# Side-chain swaps in a nanobody against holo-[acyl-carrier-protein] synthase

The nanobody covered a mostly helical surface of holo-[acyl-carrier-protein] synthase, where phenylalanines, a valine and a tyrosine lay among arginines, lysines and acidic residues.

Target sequence: MAIGVDIEDIERFKGKSEDFFNRVFTDLELEYCFKYSKPESHLAARFCAKEAVVKALTALDIENVSYKDIEVFHNEKHCPQIRILKPIDKNIIFQLSLSHDRTKAIAFVTAQEQ

Starting nanobody: QLQLQESGPGLVKPSETLSLTCTVSGGSIIVPRIAWGWIRQPPGKGLEWIGHIDNILDIYYNPSLENRVTISVDTSKNQFSLKLSSVTAADTAVYYCARGSSEGEGGLLPDYRGQGTLVTVSS

A model of the two together, with the target as the first chain:
């Protein structure tokens, strides 16, 4: 089992260009985040999740996964989950937890090979 | 595969602006945990970090240069650039574009760099 964690200032996600958002986030993620009047906390949390996934995958010797290959979505119970949109050689089960306060977002990820 | 190529004039007059562009090929500029930046080596001296762009495109400058330096990025062209204004003979150096890890205001830890381009500041 591998883990990844990331923390980011929410402020870093204010005023970024549309090109930056389109290169980092999937259309599904952008649609979700921009339903909120203050999308930056949701964007920061998803960025943290993508960074945490990359760290966990690196520990499993899986490389060449870009930000946009990693998608945060919500299941039927409204829990955030990870899916990888690119084929990878290993069958991996992810667990994800997100949190934020007024200024920072954090994500924790576990990655388990089956 | 990954290539970094510096381009720009090799000769710049004192008081003018030094301008360089780095073209990244064989990979995207926006890559998890990767930063891109400029370092230089004056003749007979060590490497000096000029500034860099991190993975969220925030830009950090060496405090000793920050009043004269501008770094910009064009993600659509996969390029980033350096402008250093009001140059003097002390700015004569080999200039490298580089990939590495960001330490924020602490600088860039390069793991890959271009061939470098000599820029001479002379009348």
């Amino acid at each position: 089992m591998a883990i990844g964690v990331d923390i980011e200032d929410i402020e870093r996600f204010k005023g970024k260009s549309e090109d930056f958002f389109n290169r980092v986030f999937t259309d599904l993620e952008l649609e979700y985040c921009f339903k909120y009047s203050k999308p930056e906390s949701h964007l920061a949390a998803r960025f943290c999740a993508k960074e945490a996934v990359v760290k966990a995958l690196t520990a499993l010797d899986i490389e060449n996964v870009s930000y946009k290959d990693i998608e945060v979505f919500h299941n039927e119970k409204h829990c955030p989950q990870i899916r990888i949109l690119k084929p990878i050689d290993k069958n991996i089960i992810f667990q994800l937890s997100l949190s934020h306060d007024r200024t920072k977002a954090i994500a924790f990820v576990t990655a388990q090979e089956q | 595969q990954l290539q970094l190529q510096e381009s720009g004039p090799g000769l710049v007059k004192p008081s003018e602006t030094l301008s360089l562009t780095c073209t990244v090929s064989g990979g995207s500029i926006i890559v998890p945990r990767i930063a891109w930046g400029w370092i230089r080596q004056p003749p007979g001296k060590g490497l000096e970090w000029i500034g860099h762009i991190d993975n969220i495109l925030d830009i950090y400058y060496n405090p000793s240069l920050e009043n004269r330096v501008t770094i910009s990025v064009d993600t659509s062209k996969n390029q980033f650039s350096l402008k250093l204004s009001s140059v003097t003979a002390a700015d004569t150096a080999v200039y490298y574009c580089a990939r590495g890890s960001s330490e924020g205001e602490g600088g860039l830890l390069p793991d890959y760099r271009g061939q470098g381009t000599l820029v001479t500041v002379s009348s």

All structures and binding outcomes here came from computation, and none from experiment. Each round made swaps in the incumbent, the best nanobody so far. Residues were numbered sequentially along each chain, without an antibody numbering scheme.

## Round 1: phenylalanine in place of Trp36, proline in place of Asn55

Asn55 in CDR2 hydrogen-bonded to target Glu51 and Tyr67, while Trp36 made no steady contact. With both swaps, the nanobody was more likely to bind, by the model, and became the incumbent. Pro55 rested against target Tyr67, and Phe36 stayed off the interface. Proline may have stiffened the loop, although neither swap was tested alone.

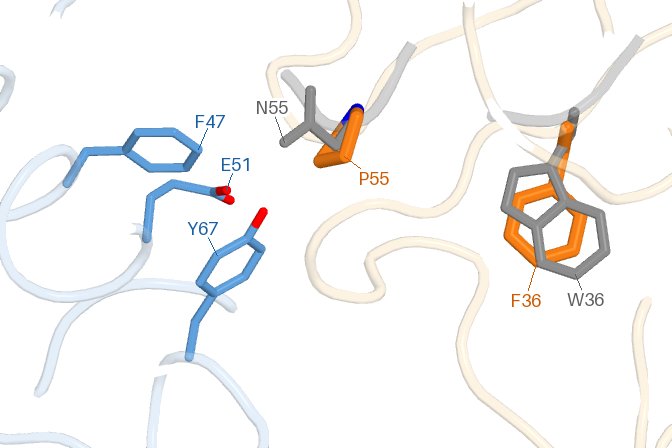
The swaps to Pro55 and Phe36, with old side chains gray, new ones orange, and target Phe47, Glu51 and Tyr67 blue. Each close-up shows one of several predicted models, with close polar atoms joined by dashes; only those that persist from model to model count as bonds in the text.

## Round 2: lysine in place of Ile34, aspartate in place of Tyr60

Ile34 in CDR1 had no stable partner on the target, and Tyr60 in CDR2 only grazed target Arg12. The predicted likelihood of binding rose, and both swaps were kept. Neither new residue held a contact, so the interface did not explain the gain.

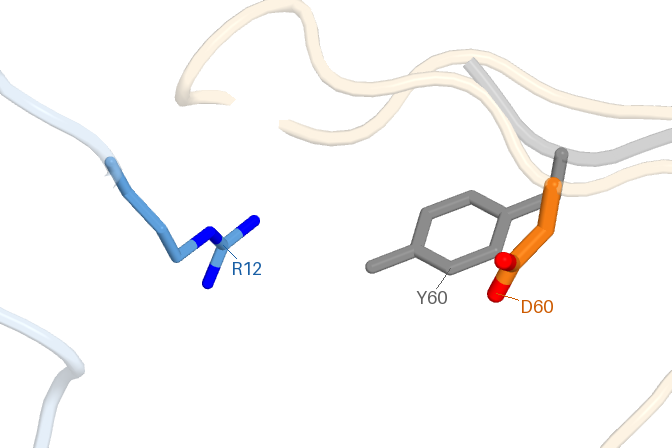
Aspartate in place of Tyr60, with target Arg12.

## Round 3: aspartate in place of Ser28, arginine in place of Ile30

In CDR1, Ser28 hydrogen-bonded to target Arg23, and Ile30 lay against Arg23 and Tyr67. The model rated the variant far less likely to bind, and the incumbent stood. No reliable pose emerged. Arg30 may have brought a positive charge too near target Arg23 while removing a hydrophobic contact.

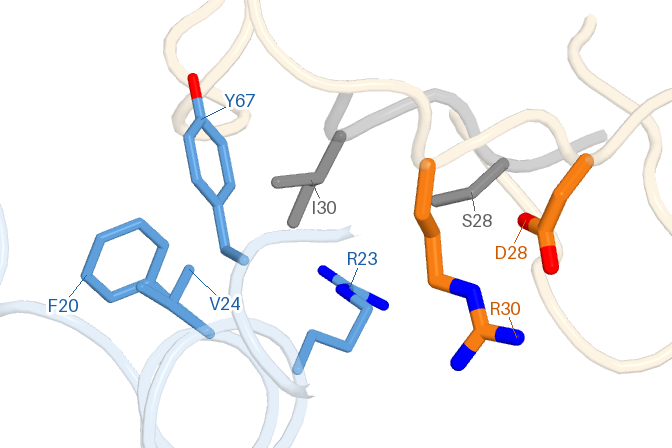
The swaps to Asp28 and Arg30, with target Phe20, Arg23 and Tyr67.

## Round 4: tyrosine in place of Ser28, glutamate in place of Asp58

Ser28 bonded to target Arg23, while Asp58 in CDR2 formed salt bridges with target Arg12 and Lys16. Binding became far less likely in the model, and the pair was dropped. Glu58 kept the bridges and binder Ile56 gained contact with target Phe20, but Tyr28 only brushed Arg23. The lost hydrogen bond was a plausible cause, though the longer acid may also have fitted poorly.

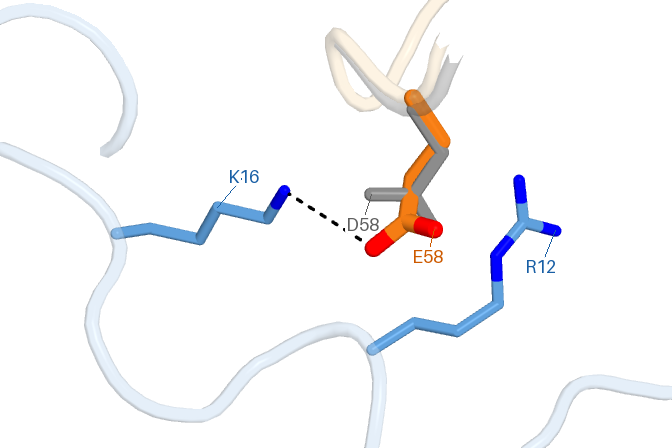
Glutamate in place of Asp58, with target Arg12 and Lys16.

## Round 5: aspartate in place of Leu57, glutamate in place of Asp58

Leu57 leaned on target Phe20, next to the salt bridges of Asp58. This variant was predicted to be much less likely to bind and was set aside. Its placement was uncertain. A carboxylate probably made a poor substitute for leucine against a phenyl ring, but Glu58 could have shared the blame.

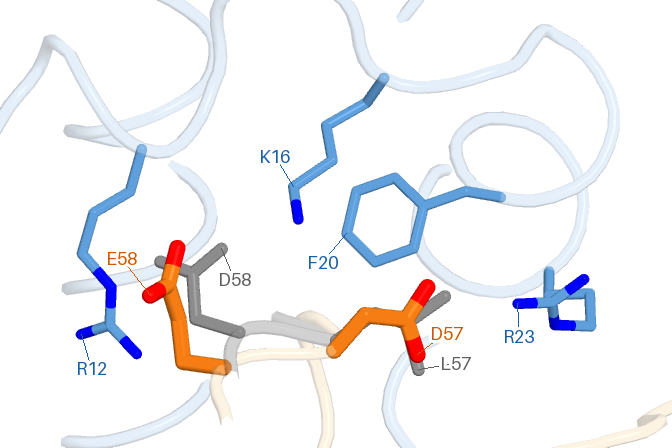
The swaps to Asp57 and Glu58, with target Arg12, Lys16 and Phe20.

## Round 6: tyrosine in place of Arg33, valine in place of Pro55

Arg33 in CDR1 lay along target Val54 and Lys55, and Pro55 met target Tyr67. The modelled chance of binding fell sharply, leaving the incumbent in place. Tyr33 kept those neighbours and added hydrogen bonds to target Glu51, while Val55 still touched Tyr67. Binder Ile30 gained target Phe20, but binder Pro32 lost target Ser66. A shifted CDR1 or a looser CDR2 may have outweighed the new bonds.

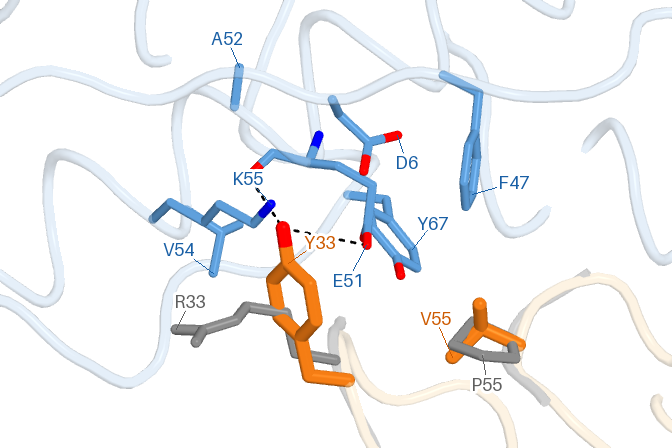
The swaps to Tyr33 and Val55, with target Glu51, Val54, Lys55 and Tyr67.

## Round 7: tyrosine in place of Ile56 and of Asp60

Ile56 nestled among target Arg12, Phe13 and Phe47 and made a backbone hydrogen bond to Lys16. Asp60 had no steady contact. By the model, the result was far less likely to bind, and it was discarded. Tyr56 retained those contacts and hydrogen-bonded to target Glu8, Tyr60 skimmed Arg12, and binder Ser76 gained a backbone bond to target Asp19. The contacts did not explain the drop, though tyrosine may have been too bulky at position 56.

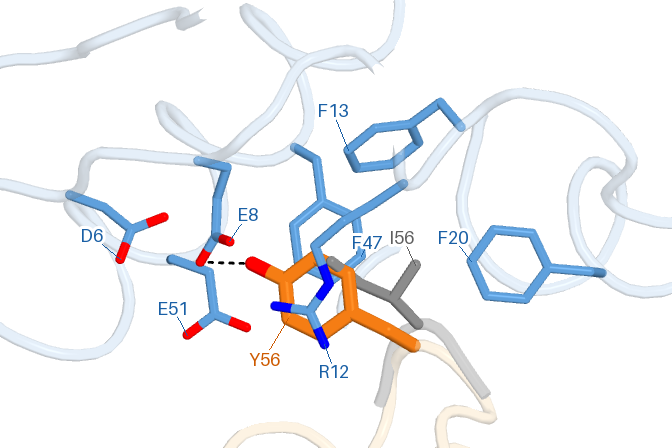
Tyrosine in place of Ile56, with target Glu8, Arg12, Phe13 and Phe47.

## Round 8: proline in place of Ile59, tyrosine in place of Asp60

Neither outgoing CDR2 residue touched the target consistently. The model judged the variant more likely to bind, making it the new incumbent. The restored Tyr60 now hydrogen-bonded to target Arg12, and binder Ile30 reached target Phe20. Pro59 made no steady contact but may have shaped the backbone to orient the tyrosine, which had only grazed Arg12 in earlier designs.

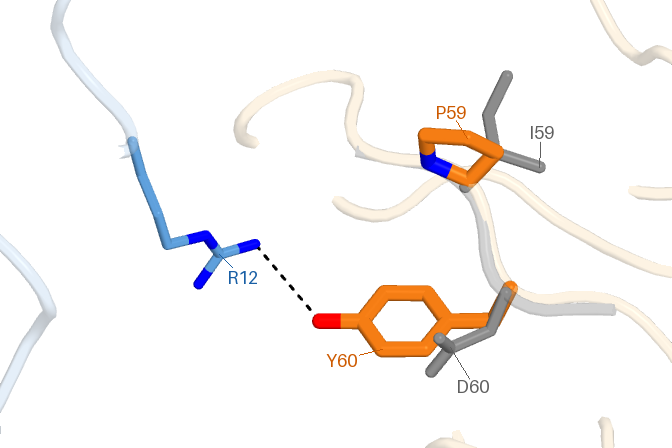
The swaps to Pro59 and Tyr60, with target Arg12.

## Round 9: leucine in place of Ile56, proline in place of Ser101

Ile56 sat against target Arg12, Phe13 and Phe47, while Ser101 in CDR3 lay off the interface. Predicted binding was about as likely as before, so the incumbent remained. Leu56 preserved the isoleucine's contacts and added target Phe20, and Pro101 formed no lasting ones. The site apparently accepted another aliphatic side chain of the same size.

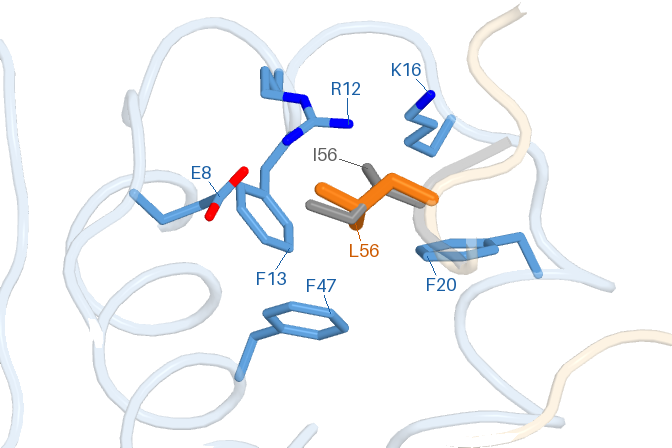
Leucine in place of Ile56, with target Arg12, Phe13, Phe20 and Phe47.

## Round 10: glutamine in place of Pro32, lysine in place of Arg33

Pro32 fitted against target Val54, Ser66 and Tyr67, and Arg33 against target Val54 and Lys55. These swaps made binding far less likely, by the model, and were rejected. The complex could not be predicted with confidence. Since lysine preserved the charge, the loss of proline's rigid ring or of arginine's shape was the likelier cause.

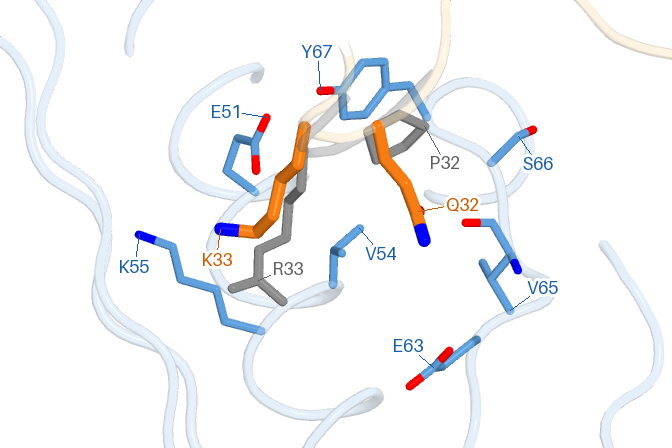
The swaps to Gln32 and Lys33, with target Val54, Lys55, Ser66 and Tyr67.

## Round 11: tryptophan in place of Leu57 and of Asp58

Leu57 touched target Phe20, and Asp58 paired with target Arg12 and Lys16. The double tryptophan came out much less likely to bind in the model and went no further. It had no dependable pose. Removing the acid ruled out its salt bridges, and adjacent indole rings may have crowded the loop.

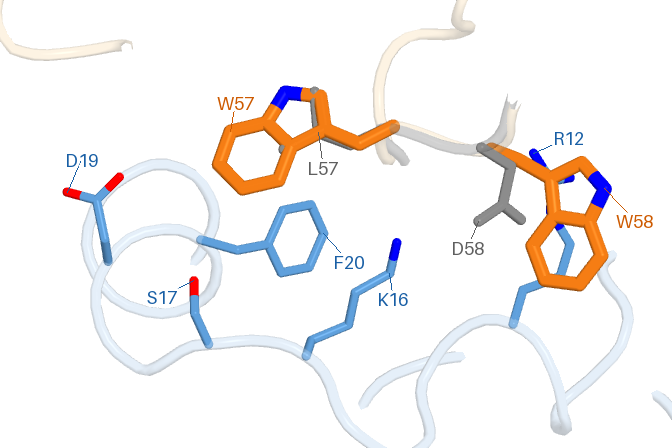
The swaps to Trp57 and Trp58, with target Arg12, Lys16 and Phe20.

## Round 12: leucine in place of Pro32, glutamine in place of Tyr60

Pro32 contacted target Val54, Ser66 and Tyr67, and Tyr60 bonded to target Arg12. A steep fall in the predicted likelihood of binding left the incumbent unchanged. Leu32 kept the proline's partners, but Gln60 lost Arg12, and binder Arg33 slipped off target Val54. Either the missing hydrogen bond or a distorted CDR1 could have been responsible.

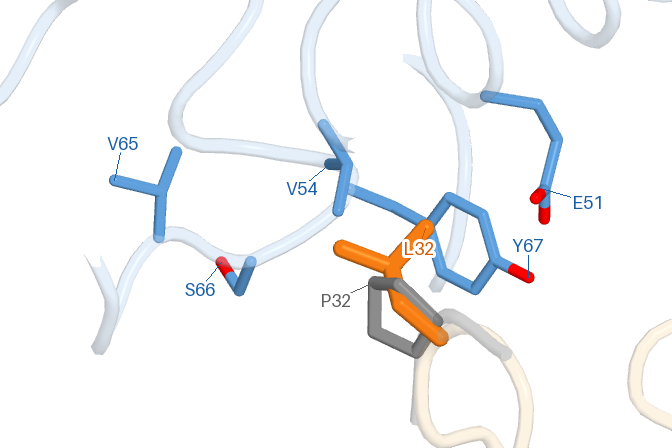
Leucine in place of Pro32, with target Val54, Ser66 and Tyr67.

## Round 13: tyrosine in place of Ile30, tryptophan in place of Pro32

Ile30 touched target Phe20 and Arg23, Pro32 touched target Val54 and Ser66, and both met Tyr67. The model found this variant far less likely to bind, and neither swap was retained. Its position on the target was unresolved. Large aromatic rings probably overfilled the space around target Tyr67.

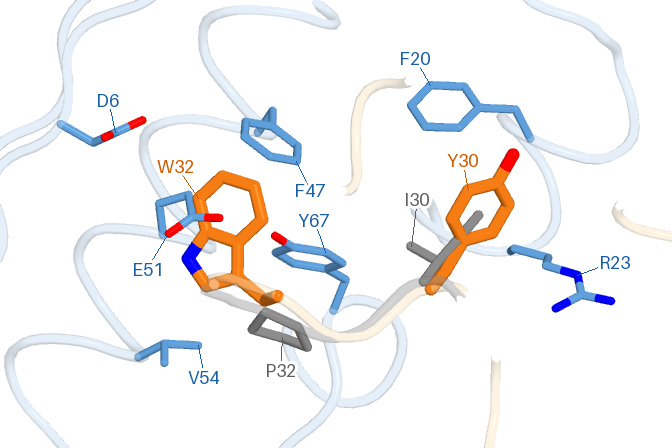
The Tyr30 and Trp32 variant laid onto the incumbent's pose, with target Phe20, Arg23, Val54 and Tyr67.

## Round 14: aspartate in place of Ile29, tyrosine in place of Arg33

Ile29 made glancing contact with target Arg23, while Arg33 rested on target Val54 and Lys55. Binding was computed to be much less likely, and the incumbent held. No trustworthy pose was obtained. Tyr33 had also accompanied the drop in round 6, suggesting a poor fit, though a charge at position 29 might itself have unsettled CDR1.

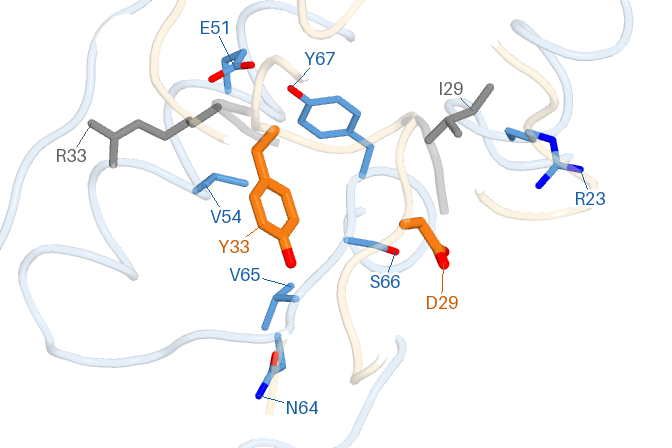
The swaps to Asp29 and Tyr33, with target Arg23, Glu51 and Val54.

## Round 15: phenylalanine in place of Asp58, tryptophan in place of Tyr60

Both outgoing residues made polar contacts with target Arg12, and Asp58 also bridged to target Lys16. Far less likely to bind by the model, the variant was dropped. Phe58 lay against Arg12, and Trp60 scarcely reached it. Aromatic contact apparently could not replace the salt bridges and hydrogen bond.

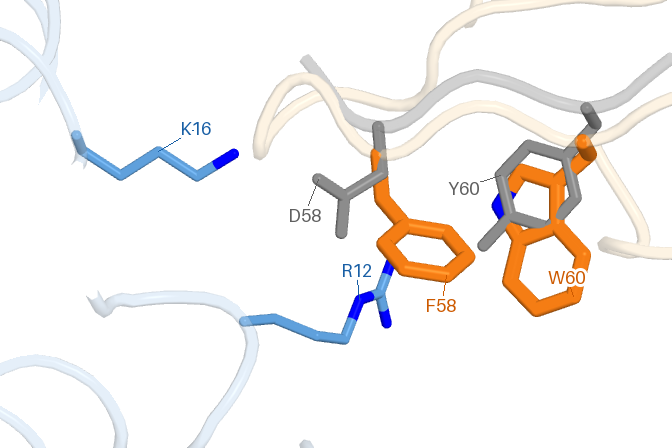
The swaps to Phe58 and Trp60, with target Arg12 and Lys16.

## Round 16: methionine in place of Ile56, proline in place of Asp58

Ile56 occupied the site by target Phe13 and Phe47, and Asp58 paired with target Arg12 and Lys16. The modelled likelihood of binding dropped steeply, and the incumbent stayed. The variant could not be placed reliably. Proline removed the charge and may have bent the loop, while methionine's share remained unknown.

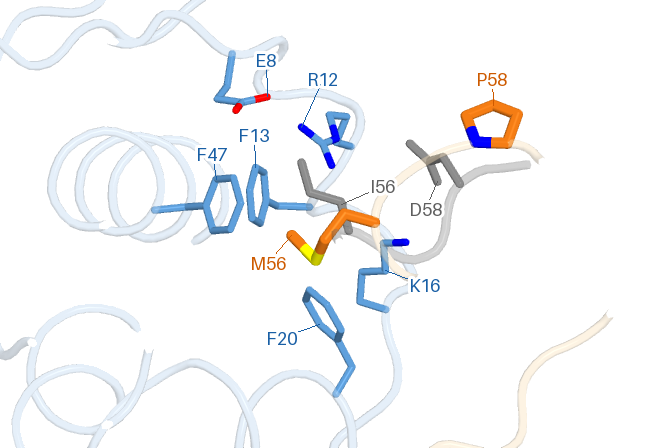
The swaps to Met56 and Pro58, with target Arg12, Phe13, Lys16 and Phe47.

## The best design and what the predictions favored

The round 8 design ranked highest and was far more likely to bind than the start, by the model. It carried Lys34, Phe36, Pro55 and Pro59, with the original Tyr60 restored, and its interface was predicted with confidence.

Final nanobody: QLQLQESGPGLVKPSETLSLTCTVSGGSIIVPRKAFGWIRQPPGKGLEWIGHIDPILDPYYNPSLENRVTISVDTSKNQFSLKLSSVTAADTAVYYCARGSSEGEGGLLPDYRGQGTLVTVSS

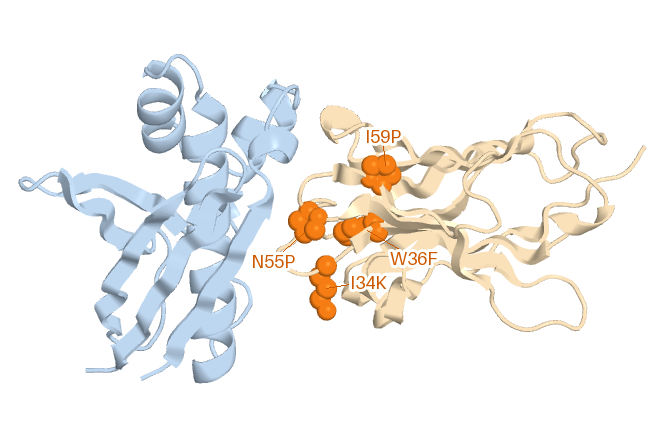
The final complex, with the target pale blue, the nanobody pale orange and side chains that differ from the start as orange spheres.

CDR1 and CDR2 carried most of the interface. In CDR1, the predictions favored a small hydrogen-bonding Ser28 toward target Arg23, hydrophobic Ile30 and compact Pro32 around target Tyr67, and the long Arg33 along target Val54 and Lys55. Framework Thr75 and Asn78 added hydrogen bonds to target Arg23, with Thr75 also bonding to target Asp19.

In CDR2, they favored Pro55 against target Tyr67, isoleucine or leucine at 56 by target Phe13 and Phe47, and Leu57 on target Phe20. Target Arg12 was best met by acidic Asp54 and Asp58, the latter also bridging to target Lys16, and by Tyr60 following Pro59.

The predictions disfavored variants that put charges or large rings at binder positions 28, 30 or 57, placed tyrosine at 56, or replaced Pro32, Arg33 or Asp58, even when new hydrogen bonds appeared. Because swaps came in pairs, each single-position preference remained an inference.